# Mutations in a minibinder against an anaerobic ribonucleoside-triphosphate reductase-activating protein

The target was the anaerobic ribonucleoside-triphosphate reductase-activating protein from Straboviridae.

Target sequence: MNFDRIYNMDVVNGKGIRVVLFVTGCNHKCDGCYNKSTWNPRNGKPYTEETENELIRLLSNPHVDGLTLTGGDPFYRTNHPVLLKLLQRVRNELPGKNVWVWTGYTLEALQSDTERCKLLPFIDVLIDGKYEKIYRLRNRFAVRTISD

Starting binder: NEVMRLFLRVLDRIREERPEYAEFADEAEEELRDAEERGESEEEIFEEVKRLIIVARSYGLFIRLFYEDGRLVLEF

All structures here were modeled, and every binding effect is a prediction drawn from them rather than a measurement.

## Round 1: R64H

Binder Arg64, in the first strand, had no assignable contacts because the starting design could not be placed reliably. R64H yielded a tighter predicted binder and became the reference. His64 lay against target Tyr7 and Asp10 and hydrogen-bonded to the Asn8 backbone. A compact polar ring may suit this target strand better than a long, flexible chain.

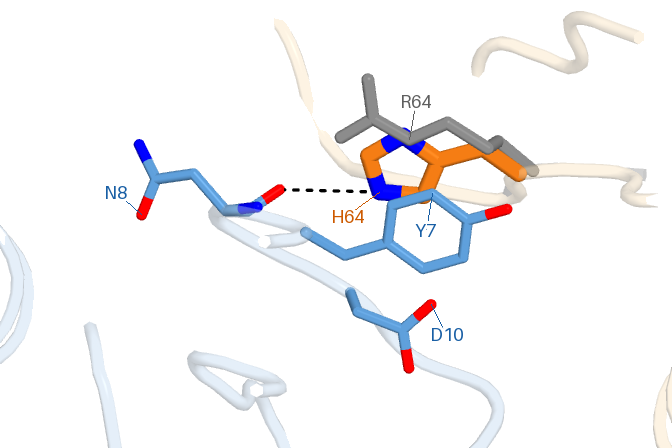
R64H near target Tyr7, Asn8 and Asp10, with the old side chain gray, the new one orange and target residues blue. Here and below, any dashes link polar atoms that lie close in one sampled model; only those that persist from model to model count as bonds in the text.

## Round 2: F62K/H64R

Binder Phe62, in a loop, touched target Arg5, Phe22 and Asn35, while His64 engaged Tyr7, Asn8 and Asp10. Binding-wise, the F62K/H64R variant was predicted to be impaired, and it was dropped. No reliable pose remained. Reverting position 64 might alone explain this, so the effect of Lys62 could not be separated.

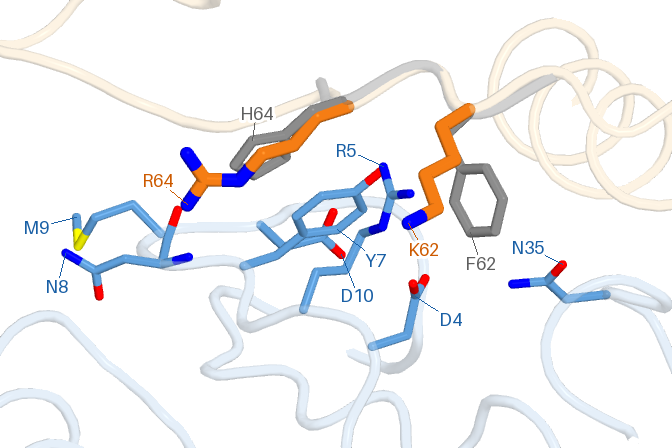
F62K/H64R laid onto the earlier pose, near target Arg5, Tyr7, Asp10 and Asn35.

## Round 3: R51W

Binder Arg51, in the third helix, rested against target Tyr135 and Arg138. R51W seemed to diminish predicted affinity sharply and was rejected. The variant had no dependable placement, perhaps because a bulky, rigid indole could not fit where arginine could bend.

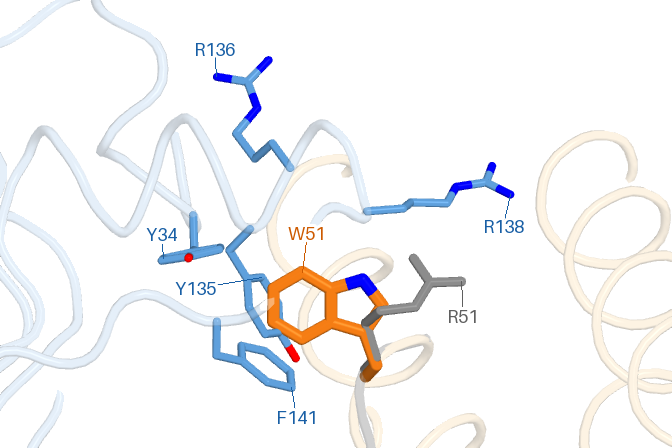
R51W laid onto the earlier pose, near target Tyr135, Arg138 and Phe141.

## Round 4: R57Y

Binder Arg57, in the same helix, hydrogen-bonded to target Asn13 and contacted Phe22 and Tyr34. R57Y yielded a much tighter predicted binder, the new reference. Tyr57 kept the hydrogen bond and lay against target Asn13 and Phe22. Tyrosine probably suited this mixed surface by pairing an aromatic face with a hydrogen-bonding hydroxyl.

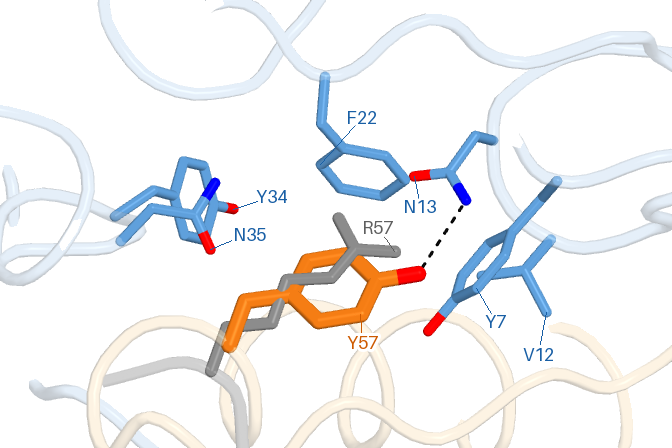
R57Y near target Asn13, Phe22 and Tyr34.

## Round 5: F62N

Binder Phe62 sat against target Arg5, Phe22 and Asn35. The F62N variant was severely impaired in predicted binding and was discarded. Asn62 made no lasting contact, the binder shifted, and its Ile54 left target Phe141. The phenyl ring had likely anchored the loop in a way a small amide could not.

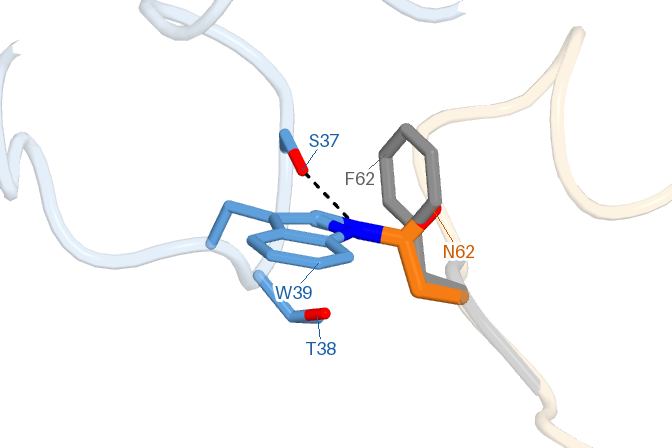
F62N, with the old binder laid onto the new pose, near target Ser37, Thr38 and Trp39.

## Round 6: I54R

Binder Ile54, in the third helix, made nonpolar contact with target Val12 and Phe141. I54R seemed to enhance predicted affinity and was carried forward. Arg54 hydrogen-bonded to target Asn13 and Thr70 and leaned on Trp102, while binder Arg51 gained contact with target Tyr135. Arginine's length plausibly brought polar and aromatic partners within reach.

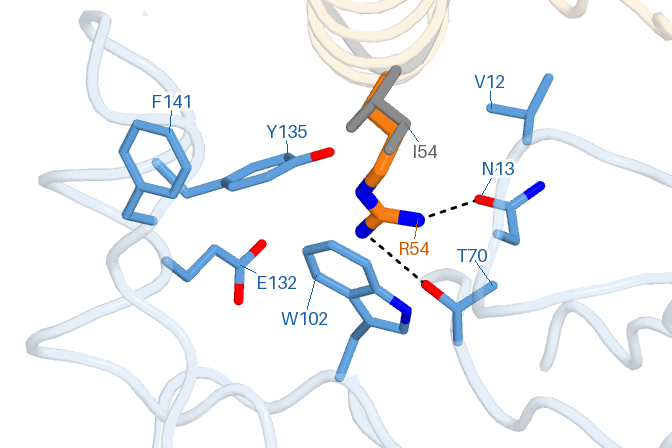
I54R near target Val12, Asn13, Thr70, Trp102 and Phe141.

## Round 7: F62I/L72E

Binder Phe62 contacted target Arg5 and Phe22, and Leu72, in the second strand, grazed target Val11. F62I/L72E yielded a far looser predicted binder and was not kept. Its position on the target became uncertain. Losing the aromatic ring, introducing charge at a nonpolar site, or both could have been responsible.

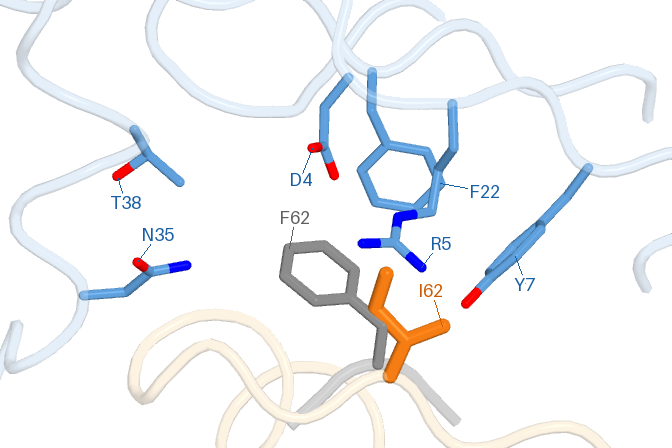
F62I laid onto the earlier pose, near target Arg5, Tyr7 and Phe22.

## Round 8: Y59F

Binder Tyr59, late in the third helix, touched target Tyr34. Binding-wise, the Y59F variant was predicted to be essentially unchanged, and the reference stood. Phe59 had no persistent partner, suggesting that neither the hydroxyl nor this contact contributed much.

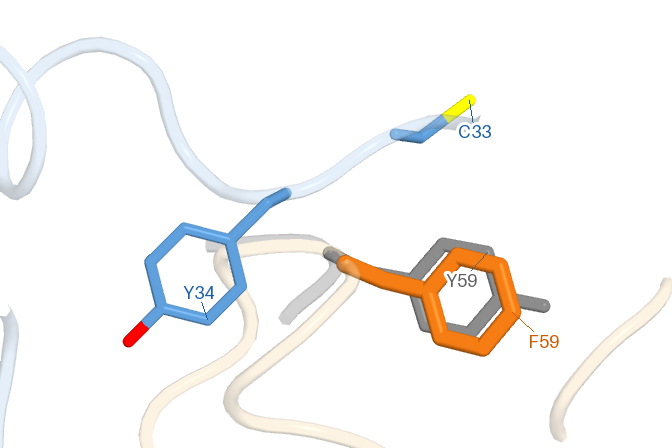
Y59F near target Cys33 and Tyr34.

## Round 9: E40F

Binder Glu40, in a loop, had no regular contact with the target. E40F seemed to leave predicted affinity intact and was not adopted. Phe40 likewise found no partner, and binder Arg51 parted from target Tyr135 at no evident cost. Position 40 apparently lay outside the interface.

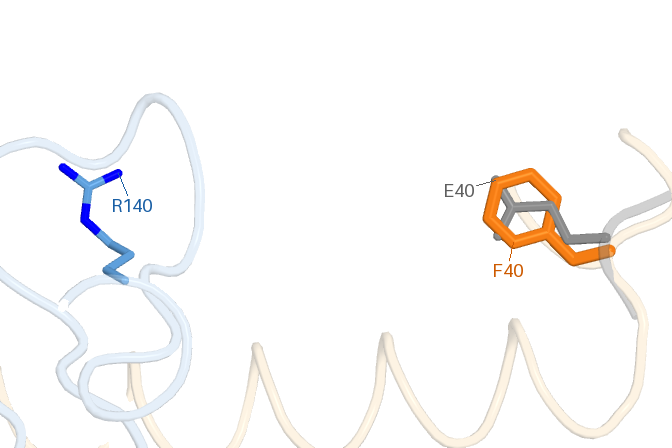
E40F with target Arg140.

## Round 10: I63H

Binder Ile63, in the first strand, only brushed target Tyr7. I63H yielded a much looser predicted binder and was rejected. The model no longer settled on a pose. So slight a contact did not explain the loss, although a nonpolar residue here may support the binder's own fold.

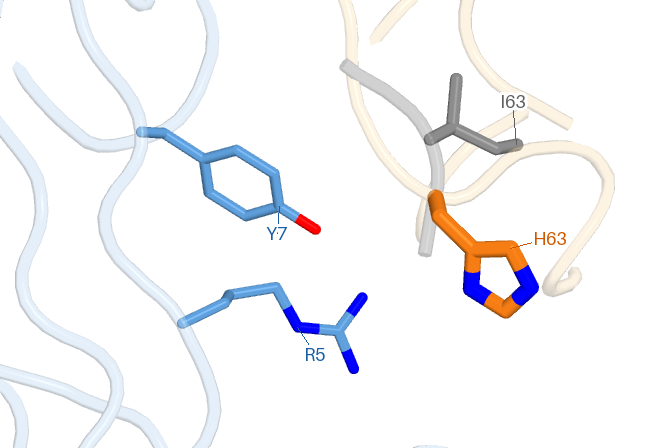
I63H near target Arg5 and Tyr7.

## Round 11: E48R/K50E

In the binder's third helix, Glu48 had no stable target partner and Lys50 lay against target Val12. Predicted binding of the E48R/K50E variant was heavily impaired, and the reference was retained. No reliable complex emerged. Glutamate may have covered the valine less well than lysine's longer hydrocarbon stem, but either charge reversal could have caused the loss.

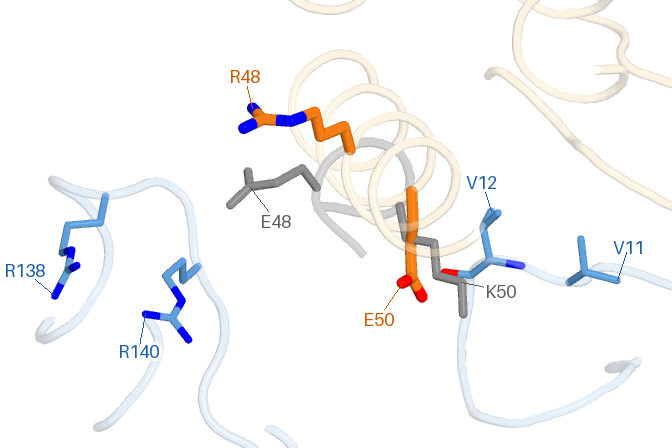
E48R/K50E with target Val11, Val12, Arg138 and Arg140.

## Round 12: L65N

Binder Leu65, in the first strand, contacted target Val11 and Val12 and shared a backbone hydrogen bond with Val11. L65N seemed to diminish predicted affinity greatly and was dropped. The binder could not be positioned with confidence. Asparagine probably removed the nonpolar cover that supported this backbone pairing.

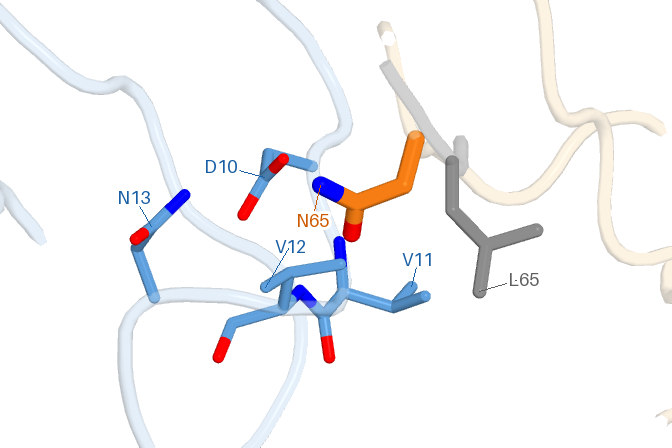
L65N laid onto the earlier pose, near target Val11 and Val12.

## Round 13: R54N

Binder Arg54 hydrogen-bonded to target Asn13 and Thr70 and rested on Trp102. R54N yielded a far looser predicted binder and was discarded. Asn54 only skimmed target Val12 and Asn13, and binder Ser58 lost its backbone bond to target Asn35. Asparagine apparently offered neither arginine's reach nor isoleucine's nonpolar surface.

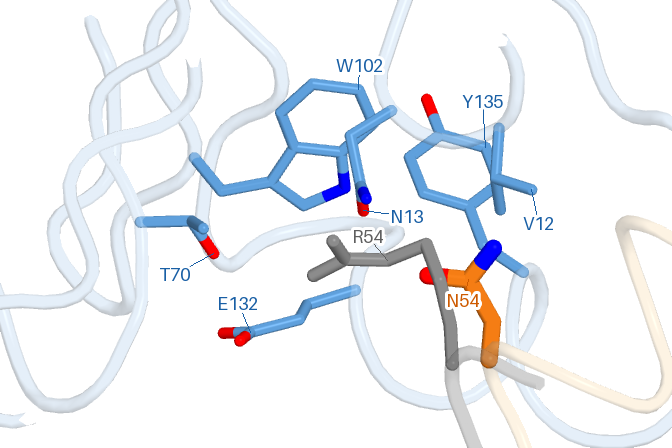
R54N near target Val12, Asn13, Thr70 and Trp102.

## Round 14: R51H/Y57F

Binder Arg51 touched target Tyr135, while Tyr57 hydrogen-bonded to target Asn13 and contacted Phe22. Binding-wise, the R51H/Y57F variant was predicted to be impaired, so it was set aside.

His51 hydrogen-bonded to target Tyr135 and reached Asn139. Phe57 met target Phe22, Asn35 and Gly71 and bonded to Asn35 through its backbone, but lost Asn13. Binder Arg54 and Phe62 also gained contact with target Val12 and Asn35, respectively. The missing hydroxyl may have outweighed these additions, though neither mutation was tested alone.

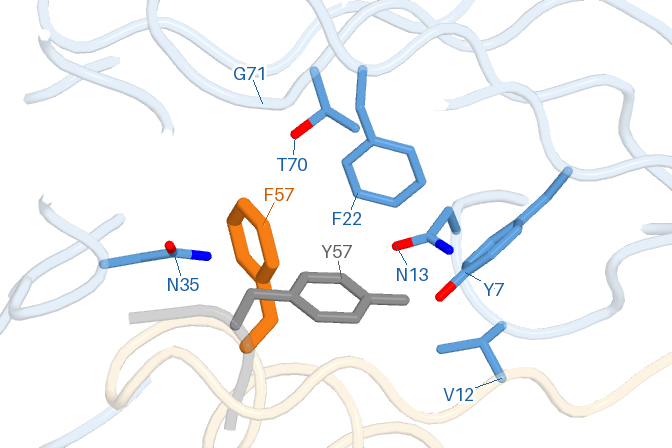
Y57F near target Asn13, Phe22, Asn35 and Gly71.

## Round 15: I53L

Binder Ile53, in the third helix, sat against target Val12. I53L seemed to diminish predicted affinity strongly and was rejected. Leu53 still touched the valine, but the binder moved, separating its Arg51 from target Tyr135 and its Arg54 from target Thr70. Since the two residues are isomers, side-chain shape probably mattered here.

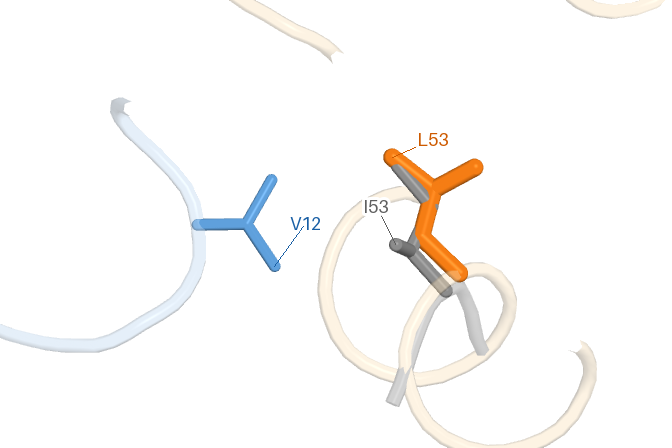
I53L beside target Val12.

## Round 16: Y57R/S58G

Binder Tyr57 engaged target Asn13 and Phe22, and Ser58 formed backbone hydrogen bonds with target Tyr34 and Asn35. Y57R/S58G yielded a much looser predicted binder and was not retained. No trustworthy pose was found. The pair undid the gain of round 4, and glycine may also have loosened the helix.

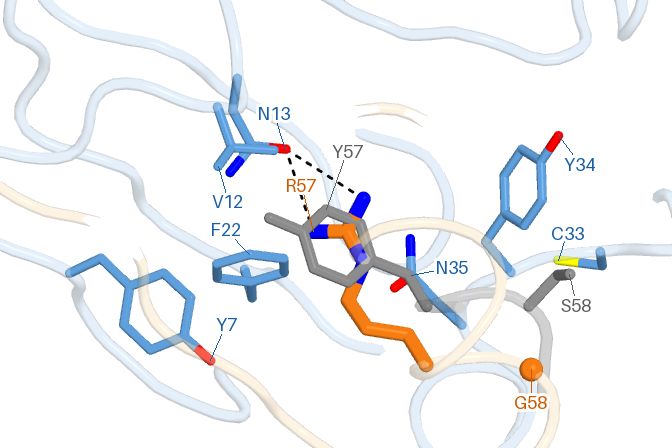
Y57R/S58G near target Asn13, Phe22, Tyr34 and Asn35.

## Round 17: R51D/I63M

Binder Arg51 rested on target Tyr135, and Ile63 grazed target Tyr7. The R51D/I63M variant was improved in predicted binding and became the reference.

Asp51 lightly touched target Asn139, while Met63 still only brushed Tyr7. Binder Arg54 gave up its hydrogen bonds to target Asn13 and Thr70, instead lying against Val12 and bonding to its backbone. Aspartate may have suited the nearby target Arg138 and Arg140, although no salt bridge appeared and neither mutation could be credited alone.

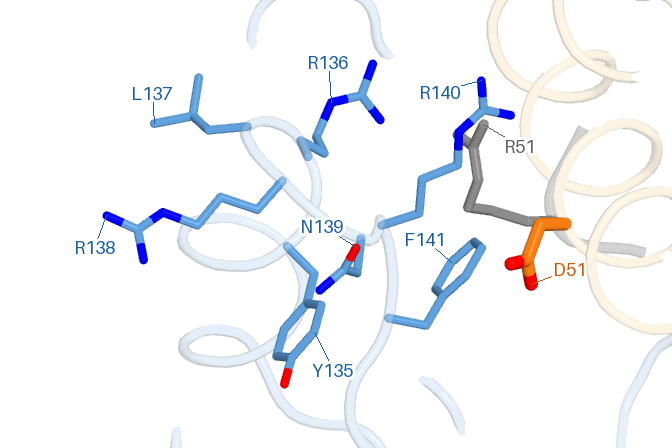
R51D near target Tyr135, Arg138, Asn139 and Arg140.

## Round 18: S58D/Y59S

Binder Ser58 hydrogen-bonded to the target Gly32 backbone and, through its own backbone, to Tyr34, which binder Tyr59 barely reached. S58D/Y59S seemed to diminish predicted affinity sharply and was dropped. The pose became unreliable. Aspartate cannot ordinarily donate a hydrogen bond as serine does, which may have mattered, but removing the ring at 59 could also have contributed.

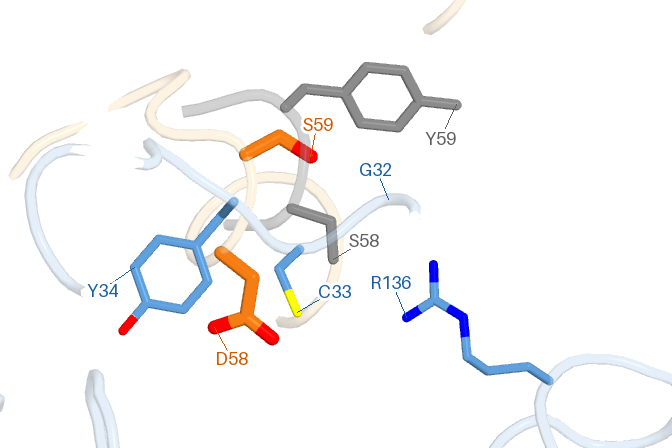
S58D/Y59S laid onto the earlier pose, near target Gly32, Cys33 and Tyr34.

## The final design and what the target favors

The best design, from round 17, carried R51D/I54R/R57Y/I63M/R64H. It had a confidently modeled interface and was predicted to bind far better than the starting binder.

Final binder: NEVMRLFLRVLDRIREERPEYAEFADEAEEELRDAEERGESEEEIFEEVKDLIRVAYSYGLFMHLFYEDGRLVLEF

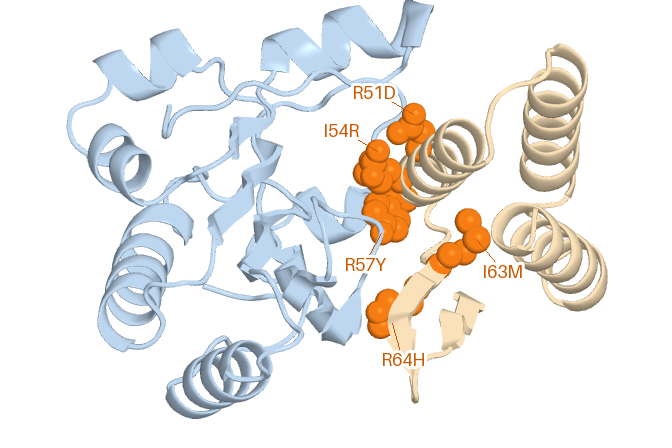
The final complex, with the target pale blue, the binder pale orange and side chains that differ from the start as orange spheres.

The predictions favored an interface built on the binder's third helix and first strand. In the helix, Lys50, Ile53 and Arg54 gathered around target Val12, with Arg54 extending to Trp102 and Phe141. Isoleucine was preferred over leucine at 53, and a long side chain at 54, even though its hydrogen-bond partners varied. Position 57 favored tyrosine, which bonded to target Asn13 and lay against Phe22 and Tyr34. The small hydroxyl of binder Ser58 met the target Gly32 backbone, and the aromatic ring of binder Phe62 covered target Arg5, Phe22 and Tyr34.

In the strand, position 64 favored histidine over arginine against target Tyr7, Asn8 and Asp10, and positions 63 and 65 favored nonpolar residues. Binder Leu65 and Tyr67 paired with the backbone of target Val11 and Met9, respectively. Binder Phe66 also contacted target Met9, and binder Leu72 touched target Val11.

The predictions argued against tryptophan at 51, leucine at 53, histidine at 63 and asparagine at 54, 62 or 65. Replacing Lys50, Ser58 or Leu72 also fared badly, though only in paired mutations. Phenylalanine at 40 or 59 offered no predicted benefit.